# Designing a nanobody against thioredoxin-like protein CXXS1

The target, thioredoxin-like protein CXXS1 from Poaceae: MEIQQQKGVGNSKVVKVEKEESWDLFVNQASNEGHPVVAHFGASWCVTSLSMNYKFEELAQTHPEILFLYVDVDDVQSVSSKLGVKAMPTFFLIKDKEVVNKIVGANPDEVKKMVDASAESFGVTAPPDIVVE

The starting nanobody, numbered sequentially along the chain rather than by an antibody scheme: QVQLVESGGALVQPGGSLRLSCAASGFPVSSAYSRWYRQAPGKEREWVAGMRGVDGFTSYEDSVKGRFTISRDDARNTVYLQMNSLKPEDTAVYYCNVRYGRDYWGQGTQVTVSS

A model of the two together, with the target as the first chain:
Amino acid sequence: MEIQQQKGVGNSKVVKVEKEESWDLFVNQASNEGHPVVAHFGASWCVTSLSMNYKFEELAQTHPEILFLYVDVDDVQSVSSKLGVKAMPTFFLIKDKEVVNKIVGANPDEVKKMVDASAESFGVTAPPDIVVE
Amino acid sequence: QVQLVESGGALVQPGGSLRLSCAASGFPVSSAYSRWYRQAPGKEREWVAGMRGVDGFTSYEDSVKGRFTISRDDARNTVYLQMNSLKPEDTAVYYCNVRYGRDYWGQGTQVTVSS
Repeated sequence: MEIQQQKGVGNSKVVKVEKEESWDLFVNQASNEGHPVVAHFGASWCVTSLSMNYKFEELAQTHPEILFLYVDVDDVQSVSSKLGVKAMPTFFLIKDKEVVNKIVGANPDEVKKMVDASAESFGVTAPPDIVVE
Repeated sequence: QVQLVESGGALVQPGGSLRLSCAASGFPVSSAYSRWYRQAPGKEREWVAGMRGVDGFTSYEDSVKGRFTISRDDARNTVYLQMNSLKPEDTAVYYCNVRYGRDYWGQGTQVTVSS
């Protein structure tokens, strides 16, 4: 039940994951909606992780077909442990609940390439020319 | 069974407004990626607007930004496209598309902007 959820209002387009249950819900719903997920695992004490925040937000604003998540590894340790995050920042590309790409380190060009390739490979099924049988 | 039924298409004068509806059944629209497409005669179908279910993020094709608004009513399980300041080039069949595991399409509703 949603009491005060507003739709279509975005300050930031990067969704912060507050706990493991939210991670599971976001990844599962993204799979149902057909969104690739790009997740940034970082920490507030990590300068190189913080340096990526602006670029990550820029990518999120320009790729509405992709769900962008931020996970603070100290706040959601179970998820970062499951995914084997050893260094920050780490970025994952997830399609249909499966990790399909990983970038370790603050490399904005590599993250952009991963995001752009995901968007280009994500197609919209056209309606059939012949409607119903 | 998943069904999408569009309605609200009409003949309207330039500068006018219409609201299209896409009534969904078989799944909650709040759990789906909702989109509007349109196809003018002799042209390829083009994306118009989208709304993510997961966070409500909306996006628009450049030529409709500021004139069209996608929204949804979760209690009625319906997606809307409010179209303002309509122009003759907005004339098209408008299609609702929803992705919920797979793509589902409505039958389309005709919008004609003409004096």

All structures and outcomes here are computer predictions, and no binding was measured.

## Round 1: isoleucine in place of Ser31, leucine in place of Arg99

What do hydrophobic side chains do at these positions in the binder's CDR1 and CDR3?

Result: The variant underperforms the starting design in silico. Neither can be placed reliably on the target, so there are no contacts to explain the difference. The starting design remains the best so far.

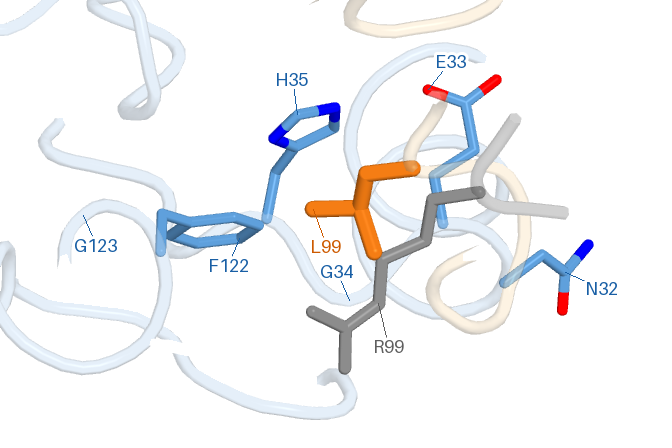
Leucine in place of binder Arg99 near target Glu33, Gly34 and His35, with the old side chain gray, the new one orange and target residues blue. Only one of the repeated predictions is pictured each time, with dashes for its possible hydrogen bonds; the discussion ignores those that don't recur across predictions.

## Round 2: glutamine in place of Ser30, serine in place of Phe57

What follows from lengthening a polar side chain in CDR1 and removing an aromatic ring from CDR2?

Result: Predicted binding is much stronger, and both edits are carried forward. The nanobody now takes up a defined position, with the backbone of Gln30 hydrogen-bonding to target Gln29, and Ser57 to target Lys13. A small hydroxyl group may suit that lysine better than a phenyl ring, but the two edits are not tested separately.

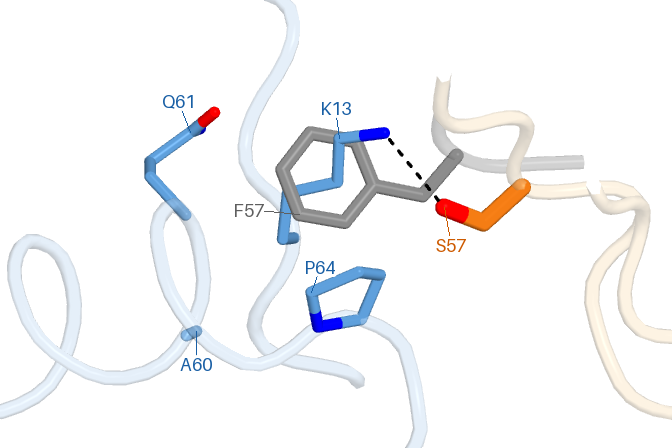
Serine in place of binder Phe57, with target Lys13, Gln61 and Pro64.

## Round 3: proline in place of Thr58

How does CDR2 respond to a residue that constrains its backbone?

Result: The edit is predicted to diminish binding and is dropped. The backbone of Thr58 hydrogen-bonds to target Lys13, whereas proline only grazes that residue. The nanobody also shifts, separating its Arg52 from target Leu67 and its Asp55 from target Val15. Proline's rigid ring and missing amide hydrogen probably disturb the backbone arrangement behind these contacts.

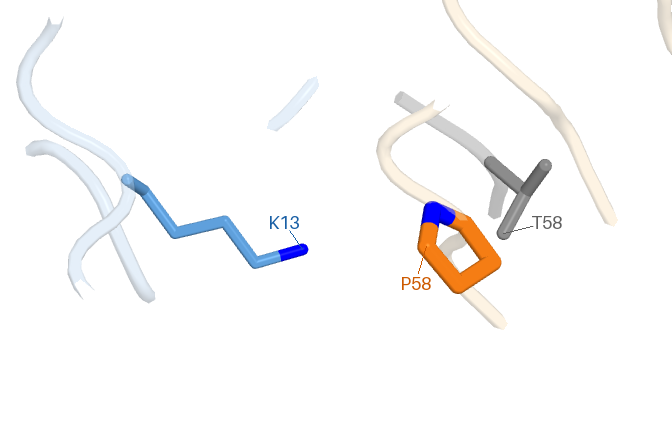
Proline in place of binder Thr58, with target Lys13.

## Round 4: glutamine in place of Gly56, asparagine in place of Thr58

What happens when CDR2 gains a pair of amide side chains?

Result: The pair is expected to enhance affinity and joins the best design so far. Gly56 has no consistent contact, while Gln56 brushes target Ile3 and Gln5. Asn58 keeps the backbone hydrogen bond to target Lys13 and also rests against Gln5, although the bond from binder Gln30 to target Gln29 disappears. Reaching the target's N-terminal stretch may help, but neither edit can be credited alone.

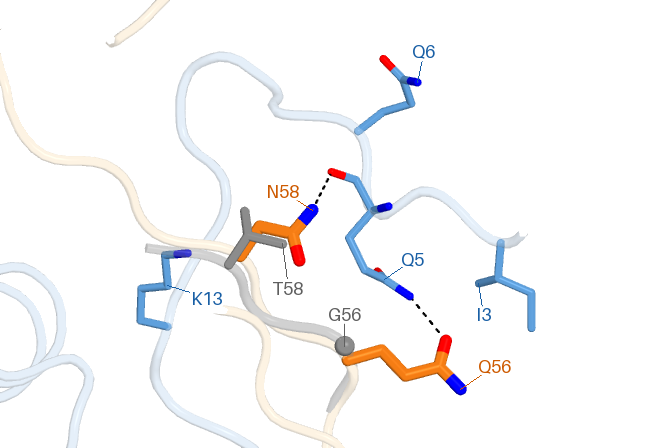
Asparagine in place of binder Thr58 and glutamine in place of Gly56, with target Ile3, Gln5 and Lys13.

## Round 5: leucine in place of Arg52, proline in place of Val54

How does CDR2 fare with one charge fewer and a stiffer backbone?

Result: The variant underperforms by a wide margin in silico and is discarded. In the best design so far, Arg52 lies against target His35 and Leu67 and hydrogen-bonds to the backbone of Pro64 and Ile66. Val54 nestles among target Phe26, Gln29, Glu33 and Leu67, its backbone bonded to Glu33.

After the edits, no dependable binding position emerges. Leucine cannot make arginine's side-chain hydrogen bonds, and proline cannot donate one from its backbone, so either could be responsible.

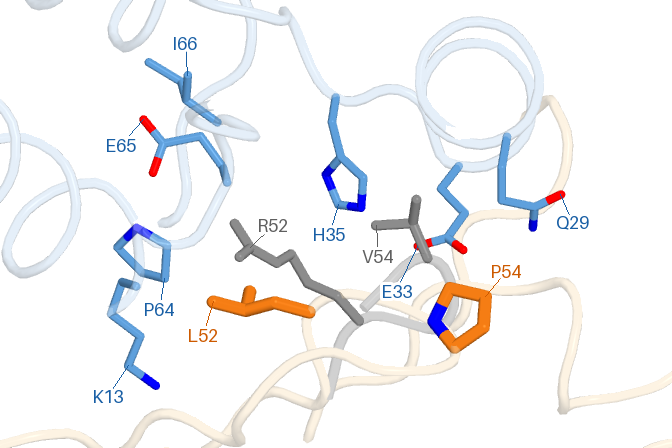
Leucine in place of binder Arg52 and proline in place of Val54, laid onto the earlier design's pose, with target Glu33, His35, Pro64 and Ile66.

## Round 6: aspartate in place of Tyr100

What comes of exchanging an aromatic ring in CDR3 for a short acid?

Result: This edit is predicted to boost binding and is kept. Tyr100 makes only glancing contact with target Asn32, whereas Asp100 hydrogen-bonds to it. Binder Arg99 also gains contact with target Gly34. A carboxylate is a good acceptor for an asparagine's amide hydrogens, which plausibly makes it more useful here than a loosely held ring.

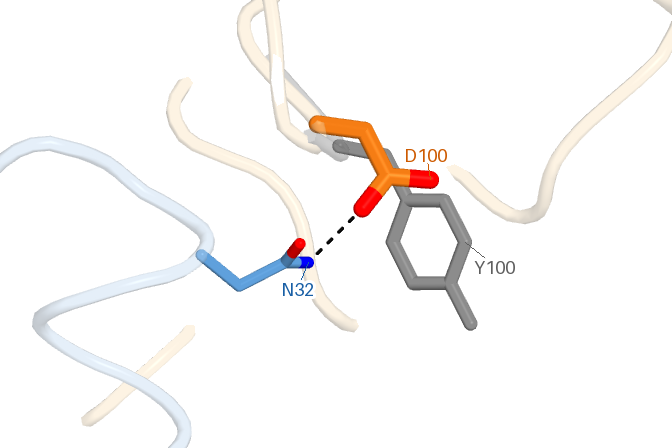
Aspartate in place of binder Tyr100, with target Asn32.

## Round 7: arginine in place of Tyr33

What does a positive charge do at this CDR1 position?

Result: Predicted binding is weaker, so Tyr33 stays. Both residues lie against target Glu33 and His35, and the variant even adds contacts from binder Arg35 to target Phe122 and from binder Trp105 to target Thr125. The contacts therefore do not explain the decline. Tyrosine's rigid ring may simply fit better than a flexible charged chain, despite the acidic neighbor.

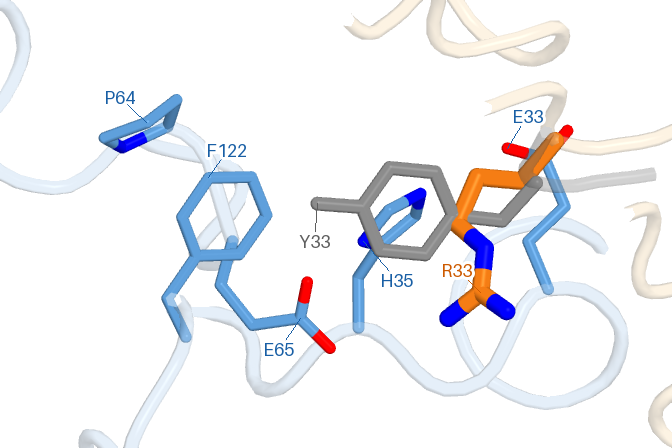
Arginine in place of binder Tyr33, with target Glu33, His35 and Phe122.

## Round 8: leucine in place of Ser31

How does a larger, nonpolar side chain affect this part of CDR1?

Result: Predicted binding is about the same, and Ser31 is retained. Serine and leucine both hydrogen-bond to target Gln29 through the backbone, which suggests that the side chain contributes little.

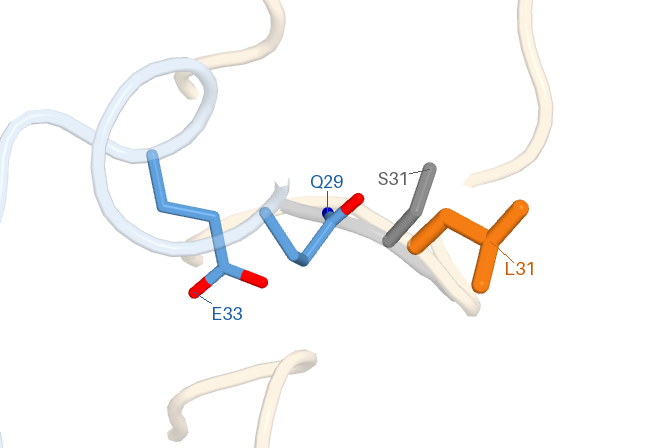
Leucine in place of binder Ser31, with target Gln29 and Glu33.

## Round 9: histidine in place of Ser59

What happens when an imidazole ring replaces this small CDR2 side chain?

Result: The edit is expected to reduce affinity and is set aside. Ser59 touches target Pro64, while histidine touches both Pro64 and Lys13. However, binder Ser57 loses its hydrogen bond to Lys13. The ring may crowd the lysine, trading a specific polar bond for a less useful contact.

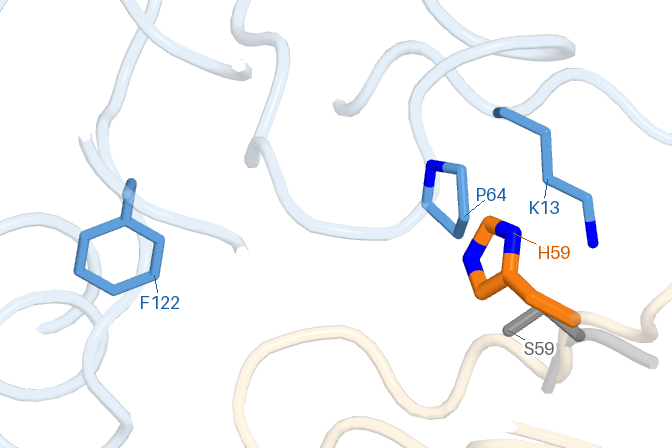
Histidine in place of binder Ser59, with target Lys13 and Pro64.

## Round 10: lysine in place of Tyr33, tyrosine in place of Gly101

What is the effect of adding charge to CDR1 and bulk to CDR3?

Result: Predicted binding is far weaker, and neither edit is kept. Tyr33 normally rests on target Glu33 and His35, while Gly101 hydrogen-bonds through its backbone to target Asn32, including to that residue's own backbone. The variant has no reliable placement. Glycine may permit a close approach that tyrosine obstructs, but losing the ring at position 33 could also matter.

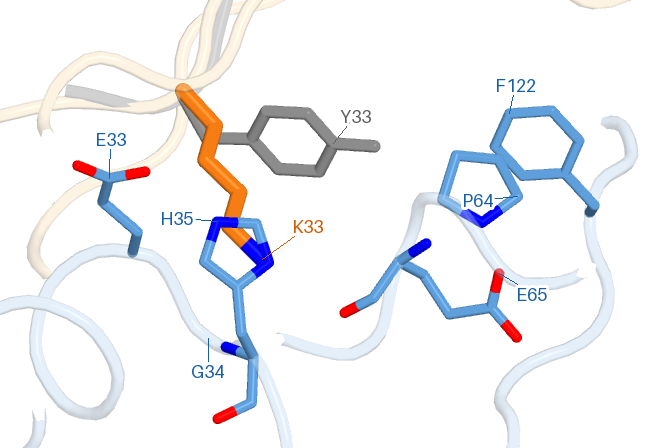
Lysine in place of binder Tyr33, laid onto the earlier design's pose, with target Glu33, His35 and Glu65.

## Round 11: tryptophan in place of Tyr33, asparagine in place of Val54

How do a larger ring in CDR1 and a polar side chain in CDR2 fare together?

Result: The pair is predicted to diminish binding sharply and is dropped. The nanobody's position becomes uncertain, leaving no trustworthy counterpart to the contacts of Tyr33 and Val54. Tryptophan may be too large beside target Glu33 and His35, or asparagine too polar for target Phe26 and Leu67. This round cannot tell which.

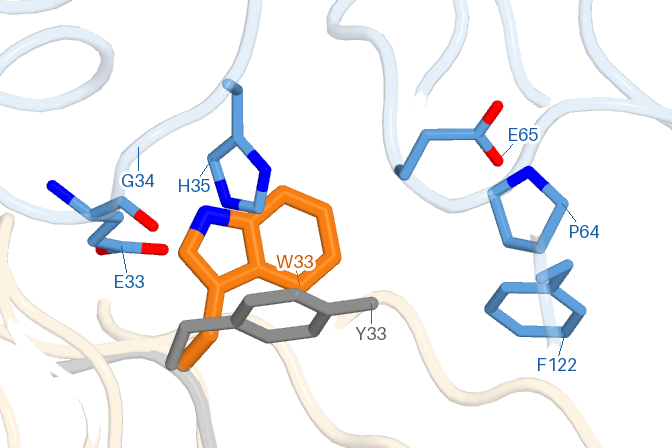
Tryptophan in place of binder Tyr33, laid onto the earlier design's pose, with target Glu33, His35 and Pro64.

## Round 12: aspartate in place of Ser31

What does a negative charge do at this CDR1 position?

Result: The variant performs about equally in silico, so the best design so far is unchanged. Asp31 keeps serine's backbone hydrogen bond to target Gln29. That both leucine and aspartate are tolerated supports the idea that the main chain does the work here.

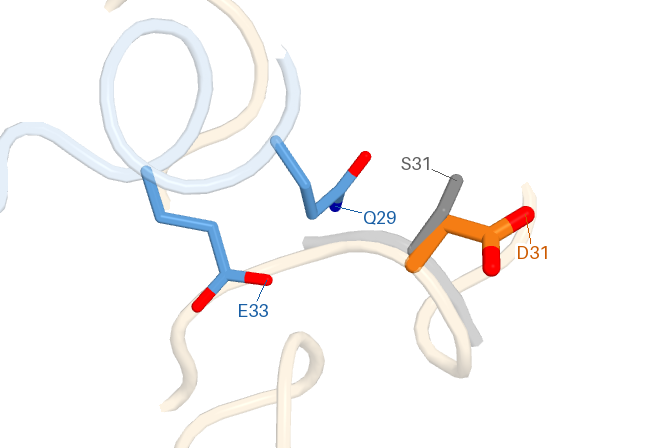
Aspartate in place of binder Ser31, with target Gln29 and Glu33.

## Round 13: tyrosine in place of Val54

How does the target respond to a phenol ring at this CDR2 position?

Result: Expected affinity is greatly reduced, and Val54 stays. Valine fits among target Phe26, Gln29, Glu33 and Leu67, but with tyrosine no convincing complex forms. This single edit shows that the position is sensitive, perhaps because of the ring's bulk or its polar hydroxyl.

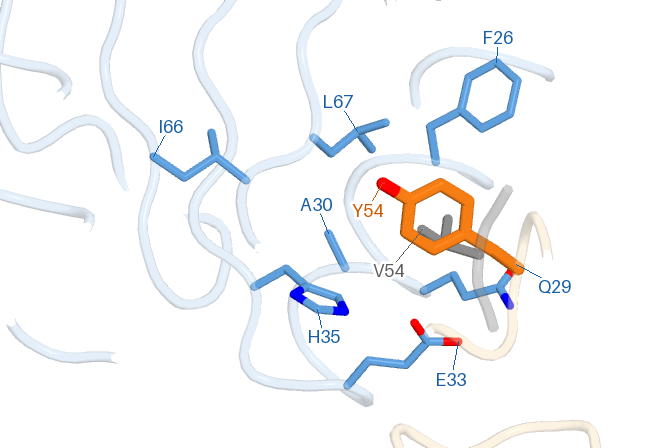
Tyrosine in place of binder Val54, with target Phe26, Gln29, Glu33 and Leu67.

## Round 14: threonine in place of Ser31, glutamine in place of Asp55

What follows from adding a methyl group in CDR1 and swapping a CDR2 acid for a longer amide?

Result: The variant underperforms badly in silico and is not carried forward. Before the edits, Ser31 bonds to target Gln29 and Asp55 rests against target Val15; afterward, the nanobody cannot be positioned with confidence. The tolerance seen at position 31 casts suspicion on Gln55. Still, threonine branches closer to the backbone than leucine or aspartate, so it cannot be cleared.

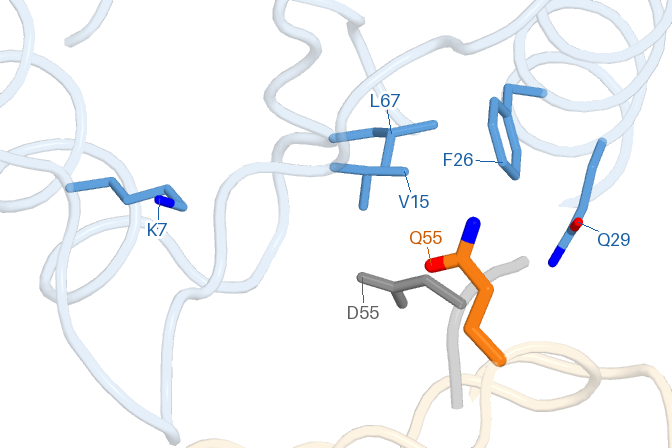
Glutamine in place of binder Asp55, with target Lys7, Val15 and Phe26.

## Round 15: phenylalanine in place of Val54

What does an aromatic ring without a hydroxyl do at this CDR2 position?

Result: Predicted binding is much weaker, and valine is retained. As with tyrosine, the snug fit against target Phe26 and Leu67 gives way to an uncertain placement. Since phenylalanine has no hydroxyl, size or shape is the likelier problem for both rings.

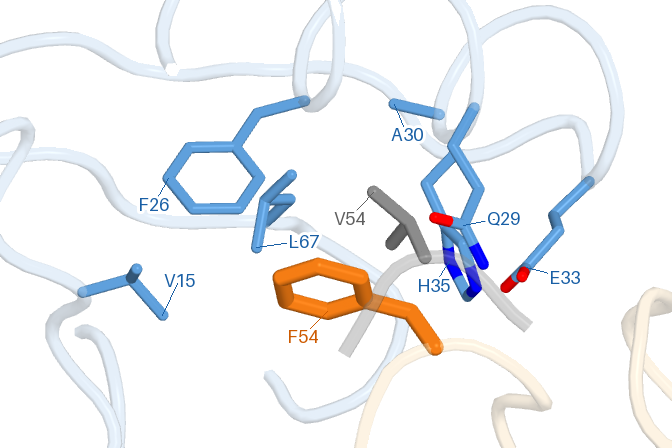
Phenylalanine in place of binder Val54, with target Phe26, Gln29, Glu33 and Leu67.

## The final design

The best design overall comes from round 6: QVQLVESGGALVQPGGSLRLSCAASGFPVQSAYSRWYRQAPGKEREWVAGMRGVDQSNSYEDSVKGRFTISRDDARNTVYLQMNSLKPEDTAVYYCNVRDGRDYWGQGTQVTVSS

It carries Gln30, Gln56, Ser57, Asn58 and Asp100. It far outperforms the starting design in silico, although its modelled interface is only moderately certain.

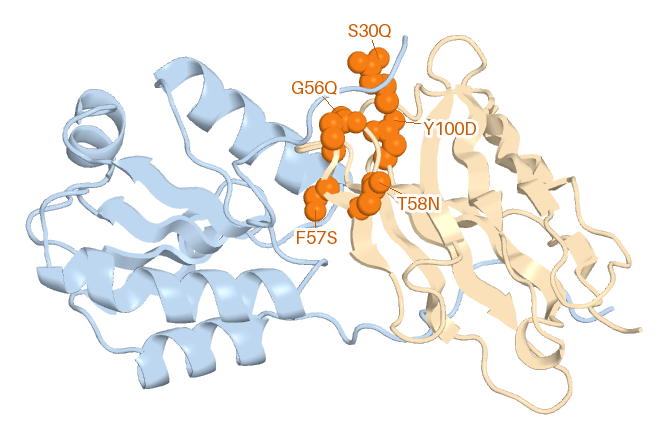
The final complex, with the target pale blue, the binder pale orange and the side chains that differ from the start as orange spheres.

## What this target wants from a binder

The predictions favor an interface centered on CDR2. Binder position 54 suits a compact hydrophobic side chain, valine, against target Phe26 and Leu67, with backbone bonds from positions 53 and 54 to target Glu33. Arg52 supplies long-reaching hydrogen-bond donors for the backbone of target Pro64 and Ile66, and Asp55 meets target Val15, though neither is edited alone. Around target Lys13, the favored arrangement is a small polar residue at 57, a backbone bond from 58 and a small side chain at 59.

In CDR1, the predictions prefer tyrosine at 33 against target Glu33 and His35, while position 31 accepts serine, leucine or aspartate. In CDR3, they favor Asp100 alongside Gly101, both bonding to target Asn32, with Arg99 against target Glu33 and Gly34. Framework residues Arg45 and Trp105 add contacts with target Ile130 and Pro128, respectively.

Above all, the predictions argue against aromatic rings at binder position 54, and also against proline at 58, histidine at 59 and arginine at 33. Changes at 52, 55 and 101 call for caution, although the evidence there comes only from paired edits.